# Side-chain substitutions in a minibinder against a DSBA-like protein

The target was a DSBA-like thioredoxin domain-containing protein from Actinomycetes, and the starting design was a helical minibinder of 73 residues.

Target sequence: MTTAHVEITFDVGCTWSYLAYTRFQRAAARFRAGGGTLDVAFRPFQLDPDASPHGEPKREVHRRHFGADFDHEAAMDEMSALGADLGLVFGHDAVWADSFEAHRLVAAASAQGRGEAMVERLFRAHHGEGLNIGDEAVLRRLAREAGVEWSTGGADELRAELARVRADGSRGVPVFAFSGSRVPLVGDQSEAALDTALRSAARADASA

Starting design: MKKEELFELVLKLIEMADKDKPTEEYNKFFKELKKILKKMDLSPSEYLYILQSVRFGSGSYESIYKIVEKYEE

Here is the predicted structure of the unmutated complex.
């Protein structure tokens, strides 16, 4: 039996997290189809911990942080082009919102064995569908679609985990920390790199 | 400016990043970085990657270096 373990640190609003996670899902599907066992854990990161749960146009957030001359539409169009073979859409009208409750939902989904599906659904909702993932009514709908039972607990634990992730000093998201490797894969990662890392994690487990 | 100095500028800004609000010193270096990046032949996603990295304190050194390698004096 070959078992790989991976810990994925991400934020829902991060375009590079969505792209890399989708590539990971394809590598994971091949790994599992080949008989591999894969255990995935998610760690929360918030790019903008001060974002409002009411949301605002991501275009305006980009302009505020990157400058009035930042071409939001061109950047999203290129992200969509990069993800085209994966079926990804990075729309122009995404809503930037506090991701705390979305991460709390991921923790609940993970406890129910549905973390991977919940994370995909949140990414697609934010990037492709322009839904406000800071809105509880939206999150409850997405939970139902992913087969996840809504939970009201875990906020204090999530705050502690967010603090630990930030204190660990990892420079960015996404981060893929594979069992048996001291060096995580960070940021924009090819599907081939993720596939190699999965196979290496499985070999290290088999040799332990 | 040499590409090594550009890489150091990006890393400096990443280390200076503050989620509450940027300092005056940060804003000065950020403006300088943007002027340099606009003279480079960067794709919109490469530009986004660097800007996101320095504003939110994120981004891999490997990915940043690959983008900075495009710099020509």
């Amino acid at each position: 039996m070959t078992t790989a373990h991976v810990e994925i640190t991400f934020d829902v609003g991060c375009t590079w997290s969505y792209l890399a996670y989708t590539r990971f899902q394809r590598a994971a599907a091949r790994f599992r189809a080949g008989g591999g066992t894969l255990d995935v854990a998610f760690r929360p990161f918030q790019l903008d911990p001060d974002a409002s749960p009411h949301g605002e146009p991501k275009r305006e957030v980009h302009r505020r942080h990157f400058g009035a001359d930042f071409d939001h539409e061109a950047a999203m169009d290129e992200m969509s082009a990069l993800g085209a073979d994966l079926g990804l859409v990075f729309g122009h009208d995404a809503v930037w919102a506090d991701s705390f409750e979305a991460h709390r939902l991921v923790a609940a989904a993970s406890a129910q064995g549905r973390g991977e599906a919940m994370v995909e659904r949140l990414f697609r909702a934010h990037h492709g569908e322009g839904l406000n993932i800071g809105d509880e009514a939206v999150l409850r709908r997405l939970a139902r679609e992913a087969g996840v039972e809504w939970s009201t607990g875990g906020a204090d634990e999530l705050r502690a985990e967010l603090a630990r992730v930030r204190a660990d000093g990892s420079r960015g998201v996404p981060v893929f920390a594979f069992s048996g490797s001291r060096v995580p894969l960070v940021g924009d990662q090819s599907e081939a790199a993720l596939d190699t890392a999965l196979r290496s994690a499985a070999r290290a487990d088999a040799s332990a | 400016m040499k590409k090594e100095e550009l890489f150091e500028l990006v890393l400096k800004l990443i280390e200076m990043a503050d989620k509450d609000k940027p300092t005056e010193e940060y804003n000065k270096f950020f403006k300088e970085l943007k002027k340099i990046l606009k003279k480079m032949d960067l794709s919109p996603s490469e530009y986004l990657y660097i800007l996101q990295s320095v504003r939110f304190g994120s981004g891999s050194y490997e990915s940043i270096y690959k983008i900075v390698e495009k710099y020509e004096e």

The binder lay against the target mainly through helix 3 (Pro44, Ser45, Tyr47, Leu48, Tyr49, Leu51, Arg55 and Phe56), covering a largely hydrophobic surface that included the target's Trp16, Leu47, Phe66 and Phe70. Binder Ser43 and Ser45 hydrogen-bonded to target Glu78, while Lys34 and Lys38 of helix 2 formed salt bridges with target Asp69. The loop after helix 3 ran alongside the target's Arg171.

All structures and binding outcomes here are computed predictions, with no affinity measurements behind them. Each candidate carried one substitution and was compared with the current lead, initially the starting design.

## D18K

Asp18, in binder helix 1, had no lasting contact with the target. Lysine there was predicted to boost binding, and this candidate became the current lead. Lys18 hydrogen-bonded to the backbone of target Ser170, although it also approached the similarly charged Arg171, with which binder Ser58 and Tyr61 lost their hydrogen bonds. The new bond may have helped, but these mixed changes did not clearly explain the gain.

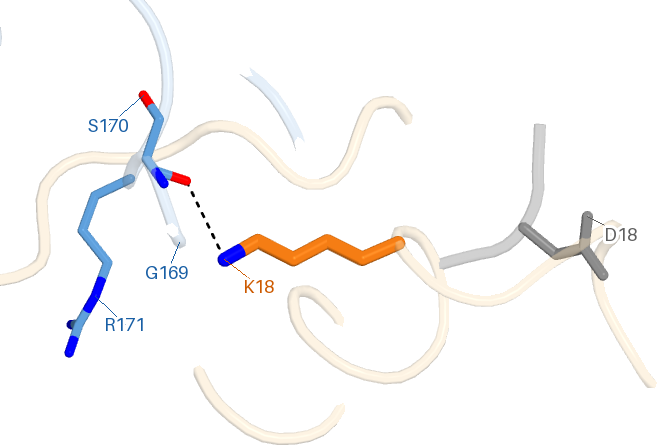
D18K near target Gly169, Ser170 and Arg171, with the old binder overlaid on the new pose, the old side chain gray, the new one orange and target residues blue. In every panel, a dashed line is a polar contact in that particular model; a bond that most other predictions lack is treated as absent in the text.

## F56L

Phe56, in binder helix 3, lay against the target's Leu47, Asp48, His65, Phe66 and Trp96. With leucine, predicted binding was much weaker. Leu56 reached only target Leu47, suggesting that a smaller aliphatic side chain could not fill this partly aromatic site.

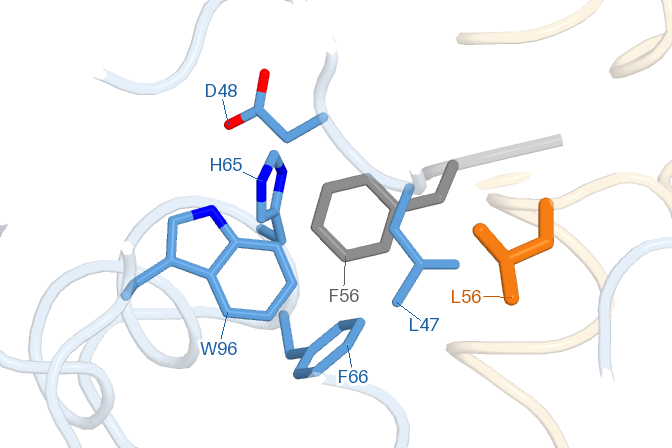
F56L with target Leu47, Asp48, His65, Phe66 and Trp96.

## L48Y

Leu48, in the middle of binder helix 3, touched target Phe66, Phe70 and Ala75. Tyrosine was predicted to be advantageous and joined Lys18 in the current lead. Tyr48 kept those neighbors, extended to the target's Thr15, His62, Met76 and Met79, and hydrogen-bonded to His62. Its ring probably filled space that leucine had left empty, while bringing a hydroxyl to a polar partner.

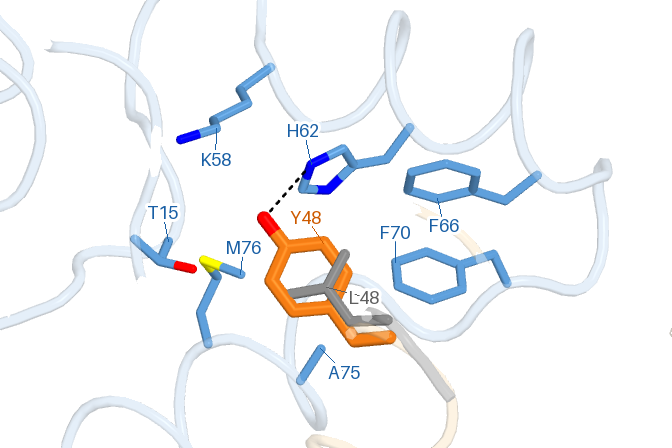
L48Y among target Thr15, Lys58, His62, Phe66, Phe70, Ala75 and Met76.

## Q52F

Gln52 of binder helix 3 rested against target Trp16. Phenylalanine was predicted to be tolerated, without displacing the lead. The ring added contacts with target Cys14, Leu47 and Phe66, while binder Ser60 lost touch with target Val186. More hydrophobic contact therefore did not automatically strengthen predicted binding.

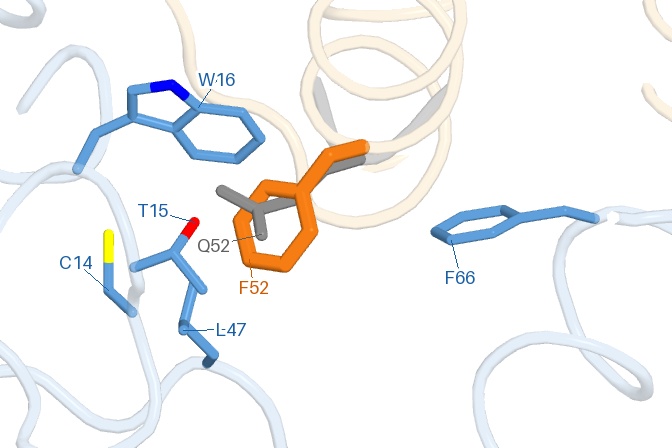
Q52F with target Cys14, Thr15, Trp16, Leu47 and Phe66.

## S60D

Ser60, in the binder loop after helix 3, contacted target Val186. Aspartate left predicted binding about the same, and serine was retained. Asp60 kept that contact but formed no salt bridge, so its charge apparently added little.

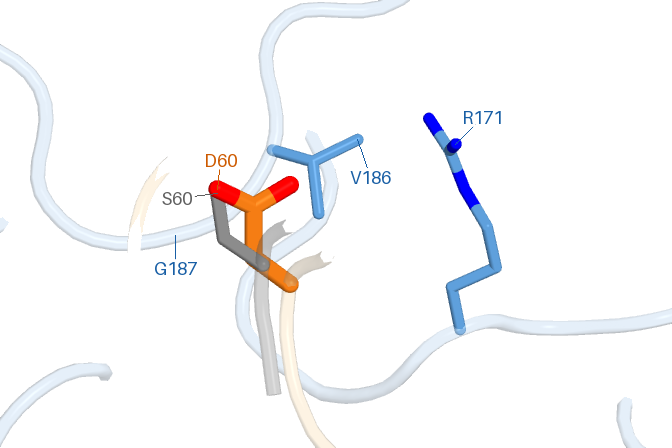
S60D near target Arg171, Val186 and Gly187.

## S63T

In binder helix 4, Ser63 only grazed target Asp188. Threonine was predicted to be neutral and was not adopted. It remained just as peripheral, although binder Ser58 gained a hydrogen bond to the backbone of target Val173.

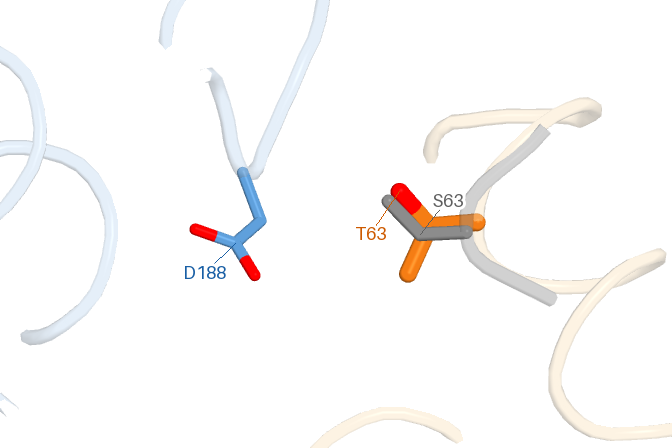
S63T beside target Asp188.

## K18M

In the current lead, binder Lys18 only brushed the target's Arg166, Gly169, Ser170 and Arg171. Predicted binding was essentially unchanged with methionine, so lysine stayed. Met18 lay against target Arg171. Neither a positive charge nor a side-chain hydrogen bond seemed necessary here, and the earlier gain may have owed something to removing aspartate.

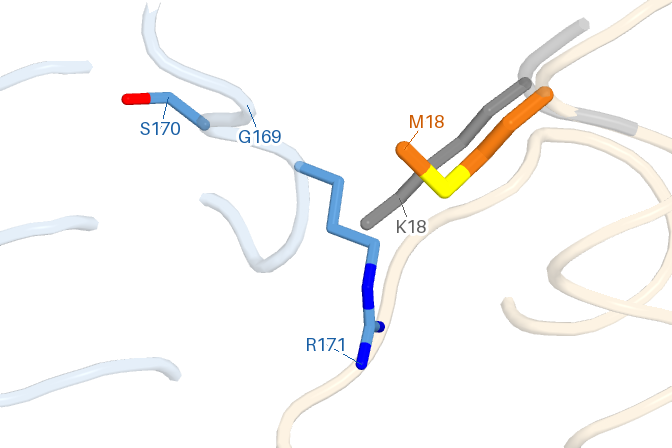
K18M near target Gly169, Ser170 and Arg171.

## S58P

Binder loop residue Ser58 shared a main-chain hydrogen bond with target Val173. Proline was predicted to diminish binding. Pro58 leaned on target Arg171 without that bond, and the salt bridge from binder Lys34 to target Asp69 also disappeared. Proline lacks an amide hydrogen and restricts the backbone, either of which could have disrupted the pairing of the loops.

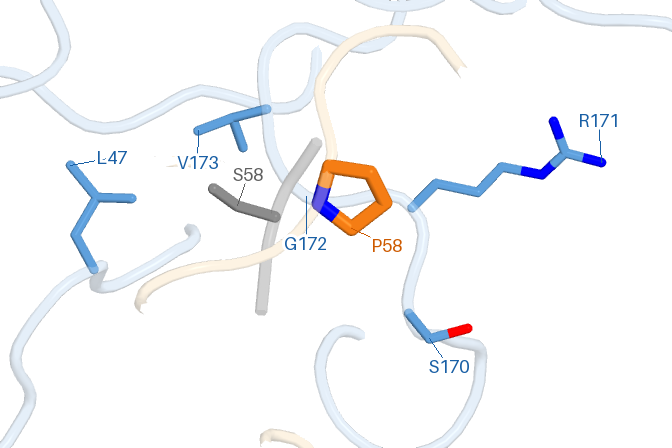
S58P with target Leu47, Ser170, Arg171, Gly172 and Val173.

## Y48R

Binder Tyr48 occupied the pocket lined by target Thr15, His62, Phe66, Phe70, Ala75, Met76 and Met79. Arginine was predicted to be severely damaging. Arg48 hydrogen-bonded to Thr15 but lost the His62 bond and the contacts with Ala75 and Met79. Binder Leu51 also parted from target Phe70, and the Lys34 salt bridge was lost. Placing a charge in this mostly nonpolar pocket was probably costly.

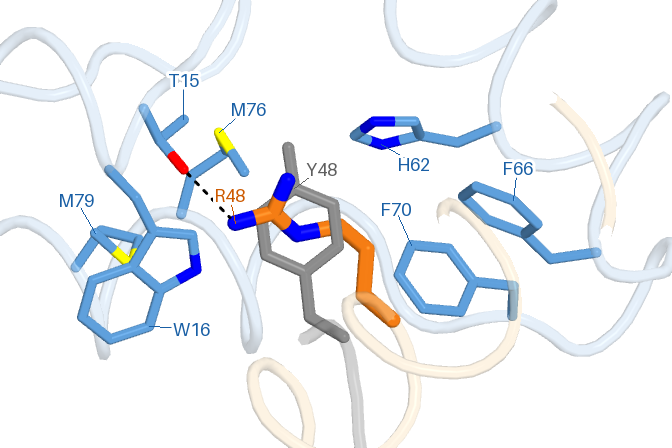
Y48R among target Thr15, Trp16, His62, Phe66, Phe70, Met76 and Met79.

## P44K

Pro44 began binder helix 3 and touched target Ala74 and Glu78. Lysine made little predicted difference and was not kept. Lys44 preserved both contacts and hydrogen-bonded to Glu78 through its backbone, while binder Ser43 lost its bond to Glu78, a roughly even exchange perhaps.

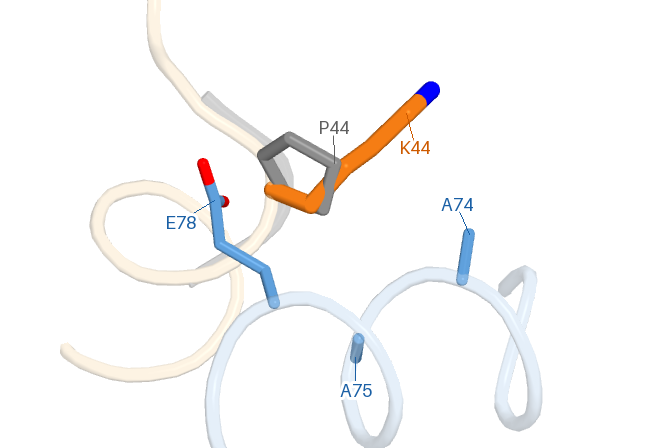
P44K with target Ala74, Ala75 and Glu78.

## E46D

Glu46 of binder helix 3 made no persistent target contact. Aspartate was predicted to be tolerated, leaving the lead unchanged. Asp46 was likewise out of contact, which probably explained the indifference, although binder Ser43 again lost its bond to target Glu78.

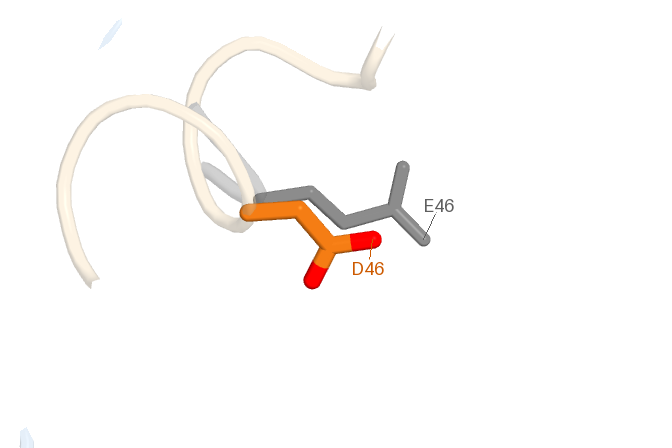
E46D, with no target residue close enough to be drawn.

## Y49T

Tyr49, in binder helix 3, lay against target Trp16. Predicted binding was weaker with threonine. Thr49 hydrogen-bonded to Trp16, but this apparently did not compensate for losing the broad aromatic contact.

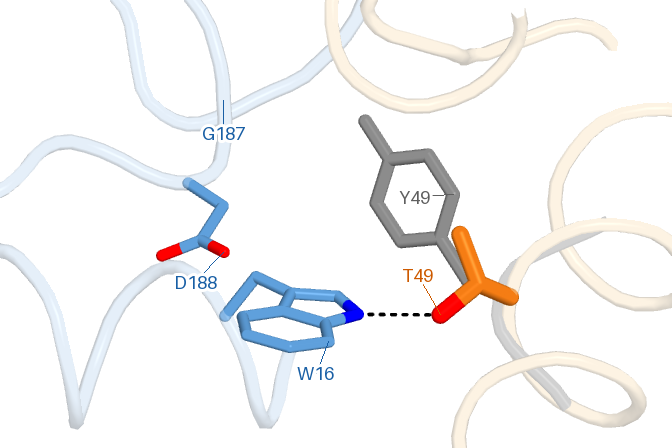
Y49T near target Trp16, Gly187 and Asp188.

## P44D

Binder Pro44, next to target Ala74 and Glu78, was changed to aspartate. The substitution was predicted to be neutral, and proline remained. Asp44 kept both contacts and made a backbone hydrogen bond to Glu78, despite their neighboring negative charges. Acceptance of either charge suggested that side-chain identity mattered little here.

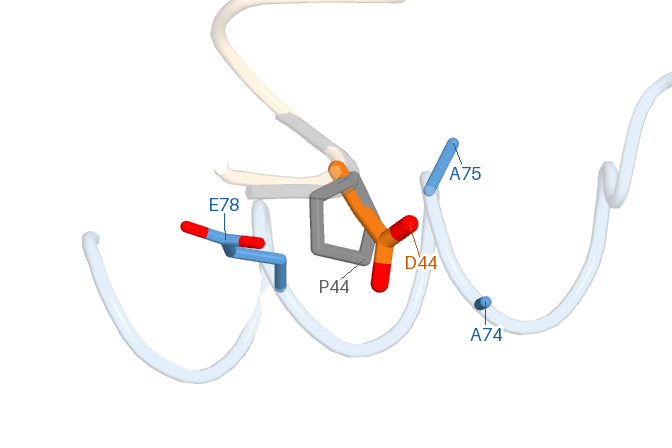
P44D with target Ala74, Ala75 and Glu78.

## F56L alongside Tyr48

In the lead carrying Tyr48, binder Phe56 still contacted target Leu47, Asp48, His65, Phe66 and Trp96. Leucine was again predicted to diminish binding, though less sharply than before. Only the Leu47 contact survived, and a new bond from binder Ser58 to the backbone of target Gly172 apparently could not make up for the missing ring.

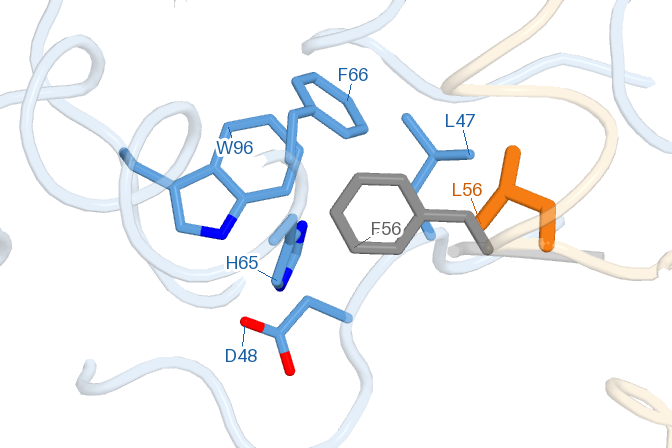
F56L with target Leu47, Asp48, His65, Phe66 and Trp96.

## S43A

Ser43, just before binder helix 3, hydrogen-bonded to target Glu78. Predicted binding held steady with alanine, which was not carried forward. Ala43 scarcely reached Glu78, so the bond seemed dispensable, perhaps because binder Ser45 still engaged that carboxylate.

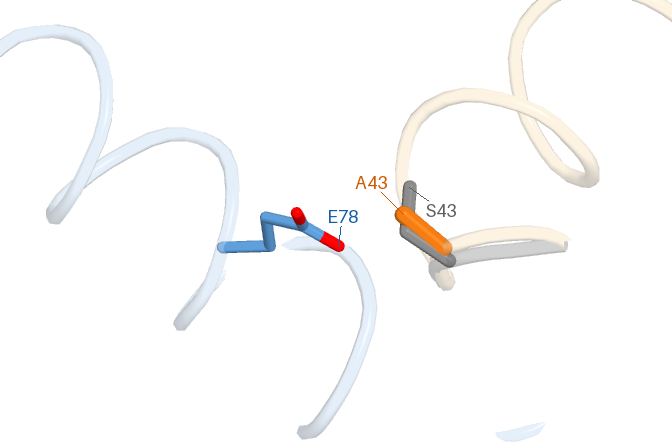
S43A beside target Glu78.

## S45T

Ser45 of binder helix 3 bonded to target Glu78 through both its backbone and its hydroxyl. Threonine was predicted to be tolerated but did not replace it. Thr45 preserved these bonds and reached target Met79 and Leu82, while binder Tyr48 lost contact with Met79. The added methyl may largely have redistributed the packing.

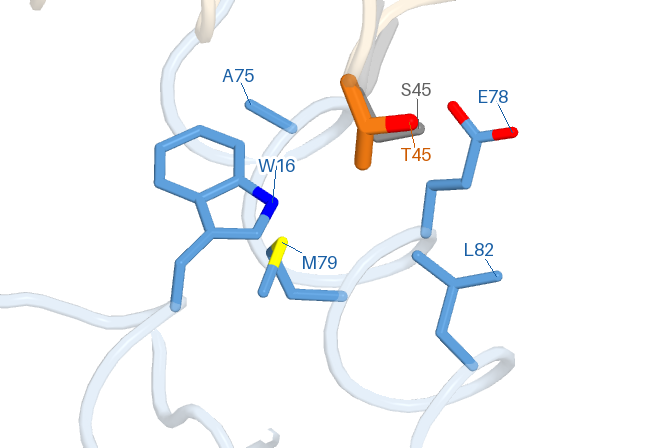
S45T with target Trp16, Ala75, Glu78, Met79 and Leu82.

## Y49W

Binder Tyr49, the partner of target Trp16, was enlarged to tryptophan. Predicted binding was comparable, and tyrosine stayed. Trp49 maintained the Trp16 contact and extended to target Gly187, with some rearrangement of nearby contacts. Taken with Y49T, this suggested that an aromatic ring mattered but extra size did not.

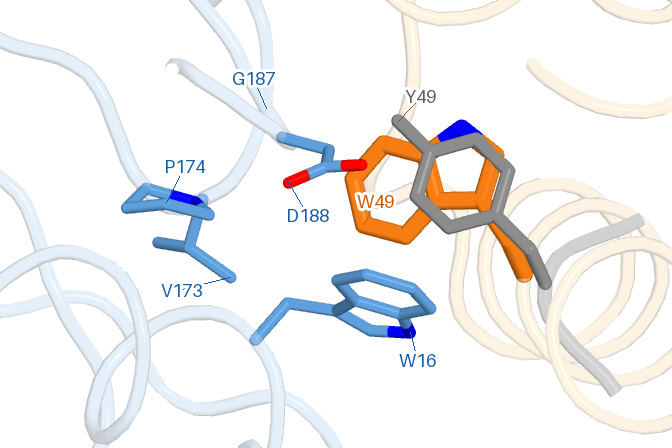
Y49W near target Trp16, Val173, Pro174, Gly187 and Asp188.

## K38H

Lys38 of binder helix 2 formed a salt bridge with target Asp69. Histidine was predicted to have little effect and was not adopted. His38 hydrogen-bonded to Asp69, as did binder Tyr47, and these bonds plausibly stood in for the ion pair.

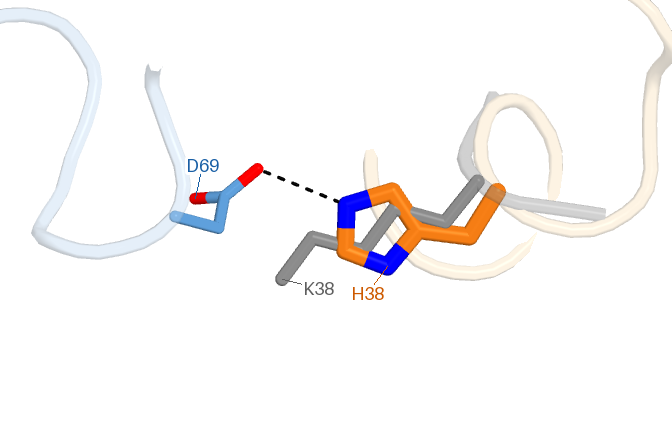
K38H beside target Asp69.

## The final design

The best design overall carried D18K and L48Y. Its predicted binding was much stronger than that of the starting design, and its interface was modelled with confidence.

Final design: MKKEELFELVLKLIEMAKKDKPTEEYNKFFKELKKILKKMDLSPSEYYYILQSVRFGSGSYESIYKIVEKYEE

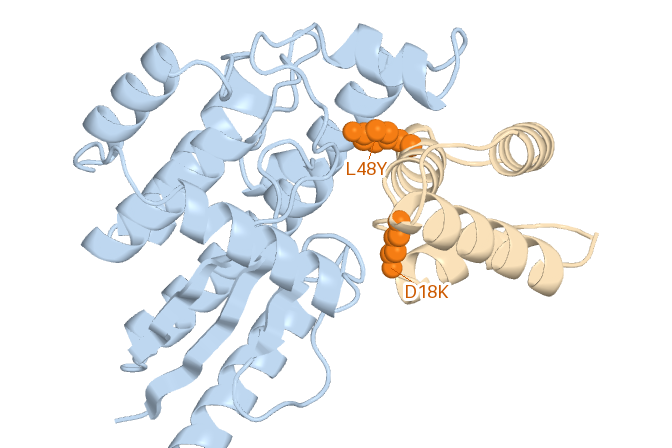
The final complex, with the target pale blue, the binder pale orange and the side chains that differ from the start shown as orange spheres.

## What this target wants from a binder

The predictions favored aromatic side chains along binder helix 3. Position 48 did best with tyrosine, which filled the pocket around target Phe66, Phe70 and Met76 and bonded to His62. Position 56 preferred phenylalanine against target Leu47, His65, Phe66 and Trp96, and position 49 suited tyrosine or tryptophan against target Trp16. Binder Tyr47, Leu51 and Arg55 completed this face but were not varied.

Around that core, the models supported a binder backbone at position 58 able to pair with target Val173, serine or threonine at 45 facing target Glu78, and lysine or histidine at 38 facing target Asp69. Lysine was favored over aspartate at binder position 18, with methionine doing about as well as lysine, although Lys18 made no firm contact in the final model. Binder positions 43, 44, 46, 52, 60 and 63 accepted the substitutions tried without predicted benefit.

The predictions argued against arginine in the pocket at binder position 48, proline at 58, and replacing the rings at 49 and 56 with smaller side chains.